# A helical minibinder against Methanosarcina bacterioferritin

The target was bacterioferritin from Methanosarcina, a member of the ferritin family of iron-storage proteins.

Target sequence: MKGNEKMIEHLNARLAEELTAINQYFVHAEMCEDWNYKRLGEVVEKRAITEMKHAEKLIERILFLEGRPIVSNLNEITIGSFVPEMHENDRRAEEGAIKGYNESIRLASEIGDNDTKSLLESILKEETEHIDWIEAQLDQISHIGIQNYLAQQIYE

Starting design: MTREEILARLNRLRREFRESDGSFDLSREMMSLLAEYLVQFGPDDPELAKEFKAYARSIIKKLKKQ

The two are predicted to dock like this:
Amino acid sequence: MKGNEKMIEHLNARLAEELTAINQYFVHAEMCEDWNYKRLGEVVEKRAITEMKHAEKLIERILFLEGRPIVSNLNEITIGSFVPEMHENDRRAEEGAIKGYNESIRLASEIGDNDTKSLLESILKEETEHIDWIEAQLDQISHIGIQNYLAQQIYE
Amino acid sequence: MTREEILARLNRLRREFRESDGSFDLSREMMSLLAEYLVQFGPDDPELAKEFKAYARSIIKKLKKQ
Repeated sequence: MKGNEKMIEHLNARLAEELTAINQYFVHAEMCEDWNYKRLGEVVEKRAITEMKHAEKLIERILFLEGRPIVSNLNEITIGSFVPEMHENDRRAEEGAIKGYNESIRLASEIGDNDTKSLLESILKEETEHIDWIEAQLDQISHIGIQNYLAQQIYE
Repeated sequence: MTREEILARLNRLRREFRESDGSFDLSREMMSLLAEYLVQFGPDDPELAKEFKAYARSIIKKLKKQ
């Protein structure tokens, strides 16, 4: 089905964000493994895999609309050197994604593309769960201190 | 590109990244090939997660040398 050109542009913008997040979250997950924070590493790796699934759904929709997936226009990853910086960098990535998804959902609604709107809303819900979890981690660090927080991250 | 061609090129780029100064251009090229892999073979291909982890380890080694 031939789709709206601006909707395809928006889908490719969300795809670029998802592809960047996959790489960033895998690096952060592997850093957690290197530090022996295995519980934390497992959660971050699962998030990276979820972003891979988001990217697939966006690609499928772009192709259905007879657009071209753009995989060459990626943003830089932002890697923290320690766990609080990792969480803040990931929180910023999720916050940016939520803003972008809301903008794309508005466009889908305006043009009456209900299937795209429904897809983007399902992804947005998962991004909201991601940022909520990250903010809970930052709150825990604030409440119990970094050393106590990290001690709980060693074992799965 | 075929799966084998993408994997062979990823292996070459990782070697070049490790043996050079770990340039941003090589990192971006690896990310683009990982994205091409994802487009063609989907997120459930077991080799894709392995390749993302190999990319991640290359980045970590660079960061440790700084």

The 66-residue binder lay against the target along helices 2 and 3 and the loop joining them. Helix 2 covered target L19, I59, V71 and L74, and the loop met target M52, K53 and E56. Helix 3 crossed target F26 and V27, with salt bridges to target E30, D34 and E45.

All structures and effects on binding described here were computed, and none was measured. Each candidate was built from the running best and compared with it. Mutations always refer to the binder, and residues of the target are labelled as such.

## 1. S32→N and K53→I

Against the running best, S32→N with K53→I was predicted to give a much poorer binder. No reliable pose emerged. S32 had only grazed the target, whereas K53 had rested against target F26 and E30 and formed a salt bridge with target E45. Isoleucine cannot make that bridge, a plausible cost, although the mutations were not separated.

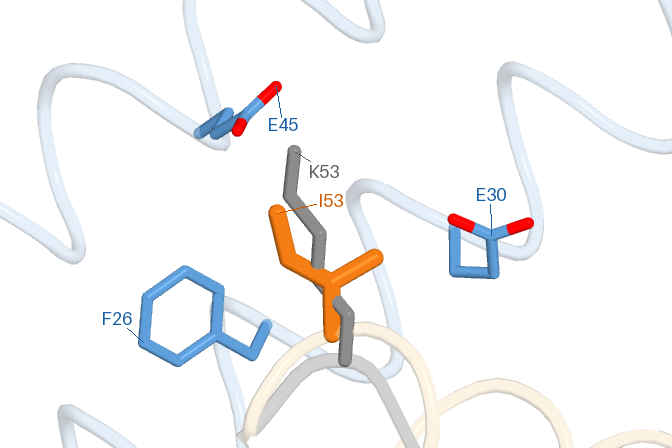
K53→I beside target F26, E30 and E45, with the old side chain gray, the new one orange and target residues blue. The close-ups each come from a single predicted structure, whose polar contacts are dashed; the text follows the consensus of the predictions, so the two can differ.

## 2. K53→D

The K53→D candidate was judged far worse in predicted binding. It too lacked a dependable pose. Aspartate put a short, negative side chain near target E30 and E45. Both replacements removed lysine's reach and positive charge, suggesting that this acidic patch favored those properties.

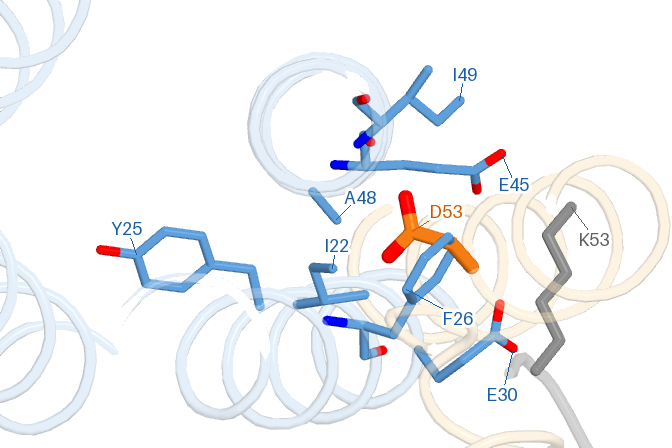
K53→D laid onto the earlier design's pose, near target F26, E30 and E45.

## 3. I59→L

With I59→L, the target was expected to be held more weakly. Leucine still touched target V27, as isoleucine had, and binder R57 added contact with target E30. The contacts did not explain the decline.

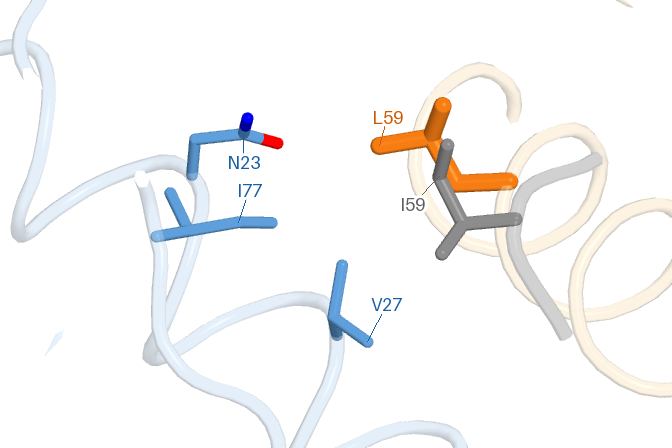
I59→L with target N23, V27 and I77.

## 4. A56→V

In the A56→V candidate, the modelled interaction was greatly weakened. The binder could not be placed with confidence. Alanine had nestled against target F26, V27 and E30, where there was probably too little room for a branched side chain.

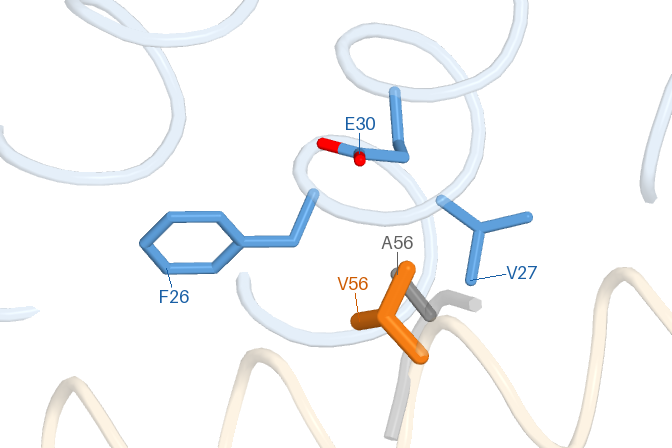
A56→V with target F26, V27 and E30.

## 5. R28→E and L38→K

Carrying R28→E and L38→K, the binder was predicted to bind far more weakly than the running best. Its pose was uncertain. R28 had hydrogen-bonded to the backbone of target L74, and glutamate cannot donate such a bond. Lysine brought charge to where L38 had skimmed nonpolar target L19, I22, M52 and A55. Either could have been costly.

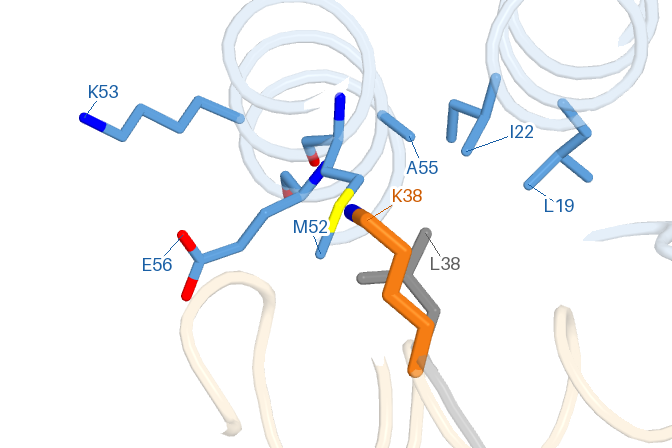
L38→K laid onto the earlier design's pose, near target L19, I22, M52 and A55.

## 6. A35→M and P43→N

A35→M with P43→N was predicted to leave a much poorer binder. Methionine kept alanine's contacts with target L19 and V71 and added target I22, while binder Y55 gained a hydrogen bond to target N23. Asparagine kept target M52 but lost proline's contacts with target K53 and E56. The looser loop may have outweighed the gains.

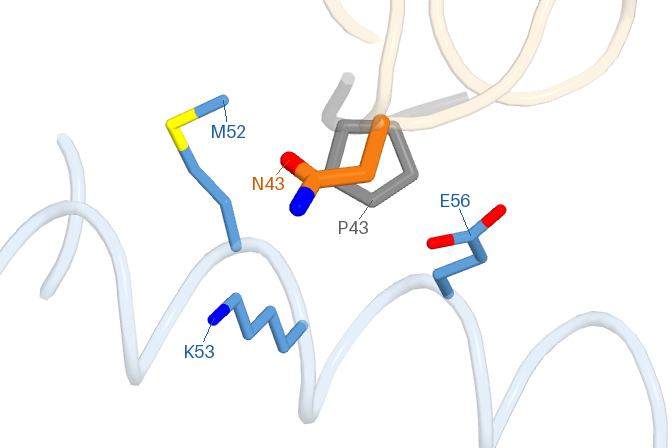
P43→N with target M52, K53 and E56.

## 7. A56→R and I60→F

The A56→R, I60→F candidate was judged far worse in computed binding. No convincing complex formed. Arginine went into alanine's close fit against target F26, V27 and E30, and phenylalanine enlarged the residue lying on target E30 and M31. Crowding seemed likely, given the valine result at position 56.

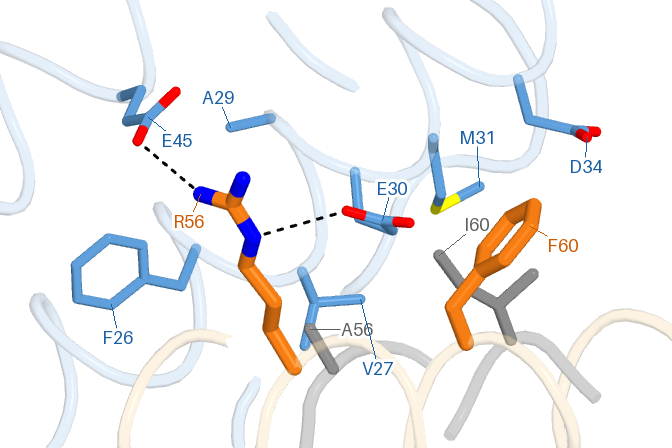
A56→R and I60→F near target F26, V27, E30 and M31.

## 8. A35→L and V39→R

With A35→L and V39→R, the target was expected to be held far more tightly. This became the running best. Leucine traded alanine's contacts with target L19 and V71 for target L15, I59, P69 and I70. Arginine kept valine's contact with target I59 and reached target L63, with no salt bridge seen. Binder L38 also settled against target A55 and E56. Fuller coverage of this nonpolar patch probably helped, though neither mutation could be credited alone.

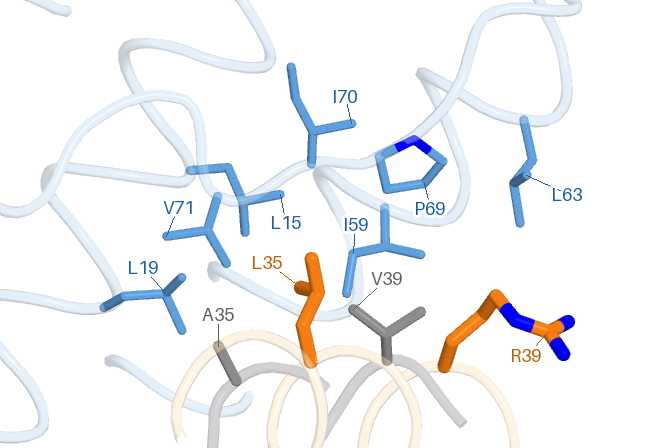
A35→L and V39→R with target L15, I59, L63, P69 and I70.

## 9. F52→W

In the F52→W candidate, the predicted interaction was greatly weakened. Tryptophan retained phenylalanine's contacts with target I22, F26 and M52 and added a hydrogen bond to target N23. However, binder M31 lost target N23 and V71, and R28 no longer lay against target L74. The larger ring on helix 3 may have displaced helix 2.

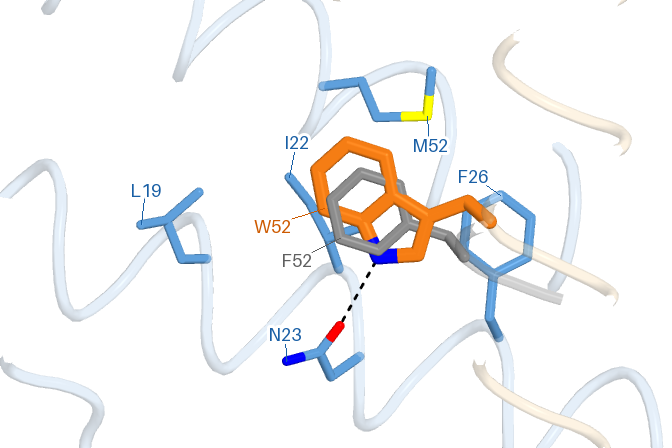
F52→W with target I22, N23, F26 and M52.

## 10. R28→M, R39→L and I60→V

With R28→M, R39→L and I60→V together, the binder was predicted to bind much more weakly. Methionine touched target S72 and L74 but lost arginine's hydrogen bond, by then made to the backbone of target V71. Leucine fell short of target L63, and valine gave up target V27. Each gave something up, so the blame could not be assigned.

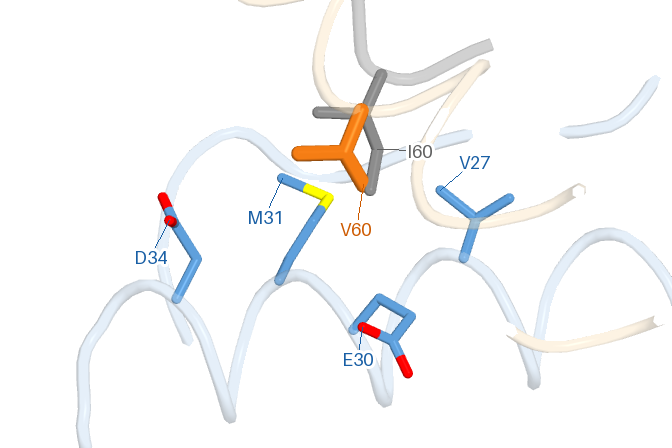
I60→V with target V27, E30, M31 and D34.

## 11. L35→F and K64→N

Against the running best, L35→F with K64→N was predicted to make a far poorer binder. Phenylalanine left leucine's site at target L15, I59, P69 and I70 for target L19, V71 and L74, and binder L38 lost target A55 and E56. Asparagine dropped only a faint contact with target D34, so a poorly fitting ring was the likelier cause.

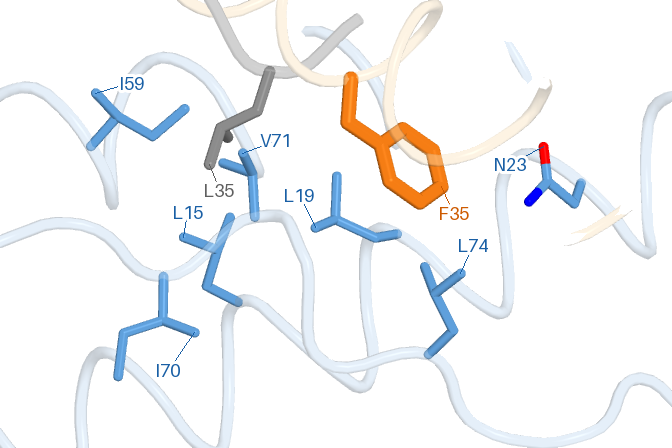
L35→F with target L15, L19, I59, I70, V71 and L74.

## 12. P43→A

The P43→A candidate was judged better in predicted binding, and became the running best. Alanine preserved the loop's contacts with target M52, K53 and E56 and added a backbone hydrogen bond to target E56. Unlike proline, it has a backbone NH to donate. Asparagine has one too but had not made this bond in candidate 6, so small size may also have mattered.

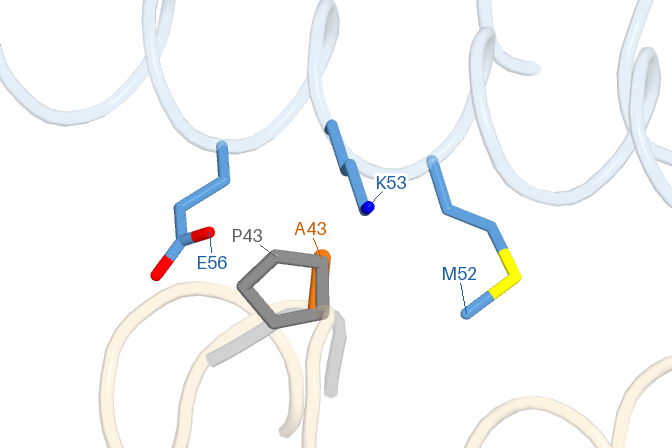
P43→A with target M52, K53 and E56.

## 13. L35→A, D44→M and A56→V

With L35→A, D44→M and A56→V, the target was expected to be held far more weakly. No trustworthy pose was found. Alanine removed the side chain that had reached target L15, I59, P69 and I70, and methionine replaced an acid that had brushed target K53. A56→V had already been disruptive alone and might have sufficed here.

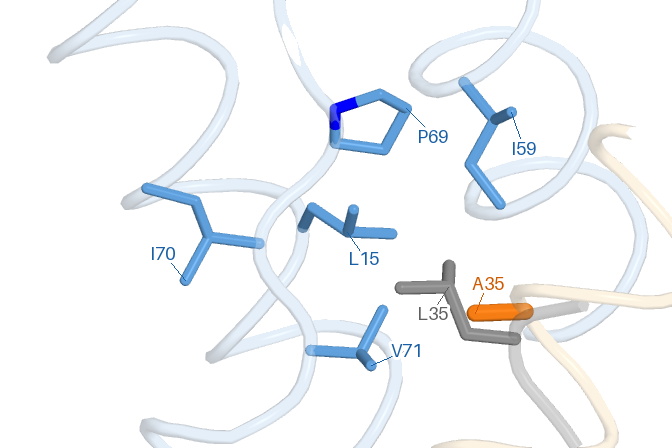
L35→A with target L15, I59, P69, I70 and V71.

## 14. S32→D, L38→F and L48→I

In the candidate with S32→D, L38→F and L48→I, the modelled interaction was much weakened. Aspartate stayed marginal, and isoleucine kept leucine's contact with target M52. Phenylalanine shifted position 38 from target E56 and I59 to target L19, M52 and A55, while binder R28 lost its hydrogen bond to target V71. The ring may have unseated helix 2.

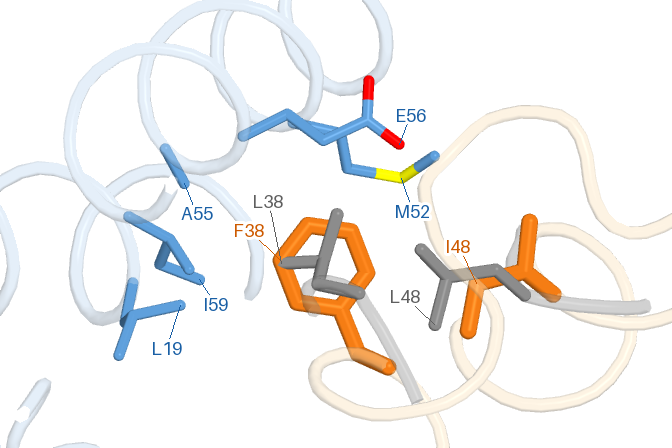
L38→F and L48→I with target L19, M52, A55, E56 and I59.

## 15. L26→F, S27→N and A49→T

Carrying L26→F, S27→N and A49→T, the binder was predicted to bind more strongly. It became the running best. Position 26 had no lasting target contact with either side chain. Asparagine hydrogen-bonded to target N23, where serine had merely grazed target L74. Threonine met target F26 and I49 in place of alanine's contact with target M52. Binder R28 added a hydrogen bond to the backbone of target S72. These gains apparently outweighed lost contacts with target L15 and L74, but no mutation was isolated.

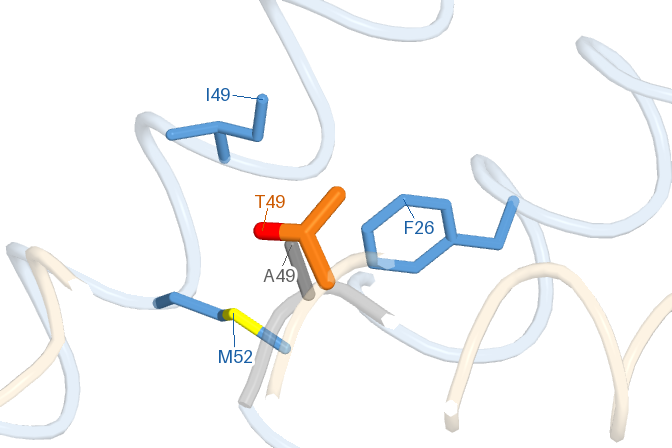
A49→T with target F26, I49 and M52.

## 16. R3→K, S32→E and Y37→M

R3→K, S32→E and Y37→M together were predicted to leave a poorer binder. Positions 3 and 37 stayed clear of the target. Glutamate leaned on target V71 more than serine had, but binder N27 and R28 lost their hydrogen bonds to target N23 and S72. Those losses may explain the decline.

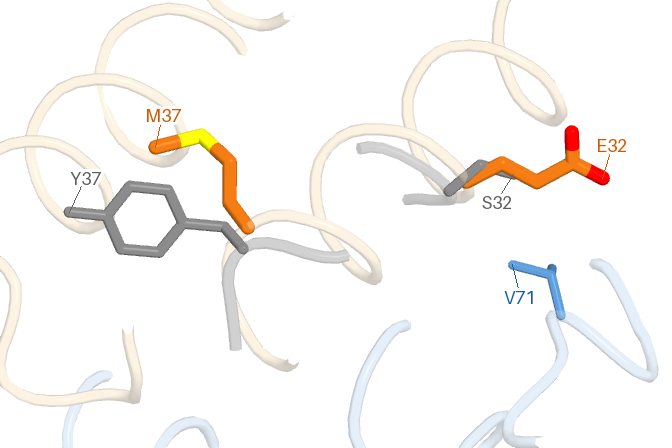
S32→E and Y37→M, with target V71 drawn.

## 17. I60→L

The I60→L candidate was judged about equivalent in predicted binding, and was not carried forward. Leucine kept target M31 but lost target V27 and E30. A salt bridge between binder K64 and target D34 may have compensated.

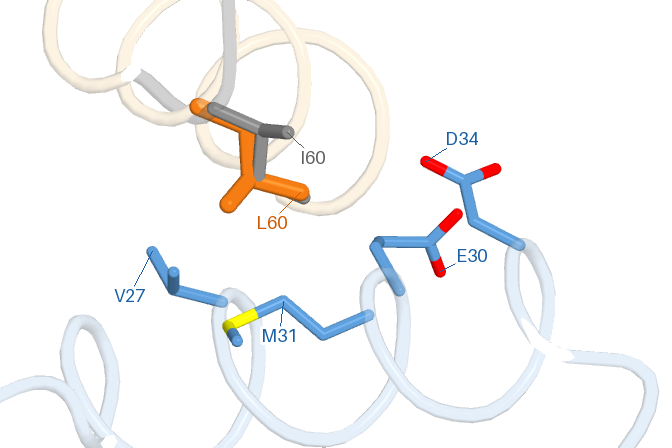
I60→L with target V27, E30, M31 and D34.

## 18. M31→Q and S32→E

With M31→Q and S32→E, the target was expected to be held much more weakly. Glutamine kept methionine's contacts with target L19, V71 and L74 but lost target N23, and glutamate only skimmed target V71. Hydrogen bonds from binder N27 to target N23 and from R28 to target V71 disappeared. A polar amide probably suited this greasy site poorly, though both candidates with S32→E had lost the N27 bond.

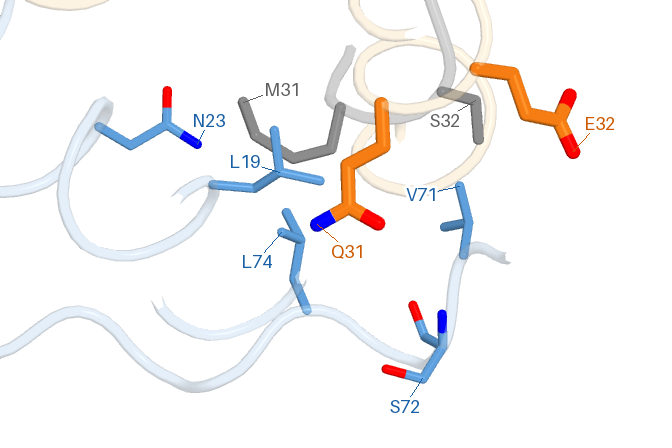
M31→Q and S32→E with target L19, N23, V71, S72 and L74.

## The final design and what the target favored

The best design overall was candidate 15, carrying L26→F, S27→N, A35→L, V39→R, P43→A and A49→T. Its interface was modelled with confidence, and it was predicted to bind far better than the start.

Final design: MTREEILARLNRLRREFRESDGSFDFNREMMSLLLEYLRQFGADDPELTKEFKAYARSIIKKLKKQ

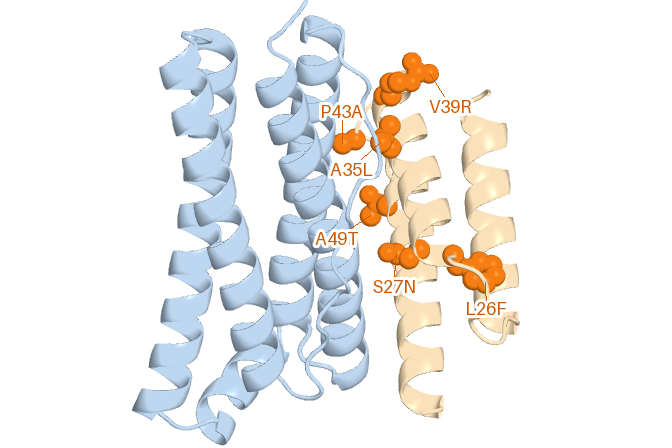
The final complex, with the target pale blue, the binder pale orange and side chains that differ from the start as orange spheres.

On helix 2, the predictions favored nonaromatic, hydrophobic side chains at M31, L35 and L38, covering target L19, I59 and the P69–L74 loop. R39 supplied the length to reach target L63. Hydrogen bonds complemented this surface, from N27 to target N23 and from R28 to the backbone of target V71 and S72. Most of these preferences were inferred from combined mutations.

Single mutations gave firmer evidence for the loop and helix 3. The predictions favored alanine at 43 by target E56, phenylalanine at 52 against target F26 and M52, and a long, positive side chain at 53 facing target E45. They also favored a small residue at 56 and isoleucine over leucine at 59, both against target V27. Position 60 accepted either isoleucine or leucine.

The clearest changes to avoid were extra bulk at 52 or 56 and an acid at 53. Less certainly, the predictions disfavored aromatic rings at 35 or 38, a polar residue at 31, and replacing R28 or S32.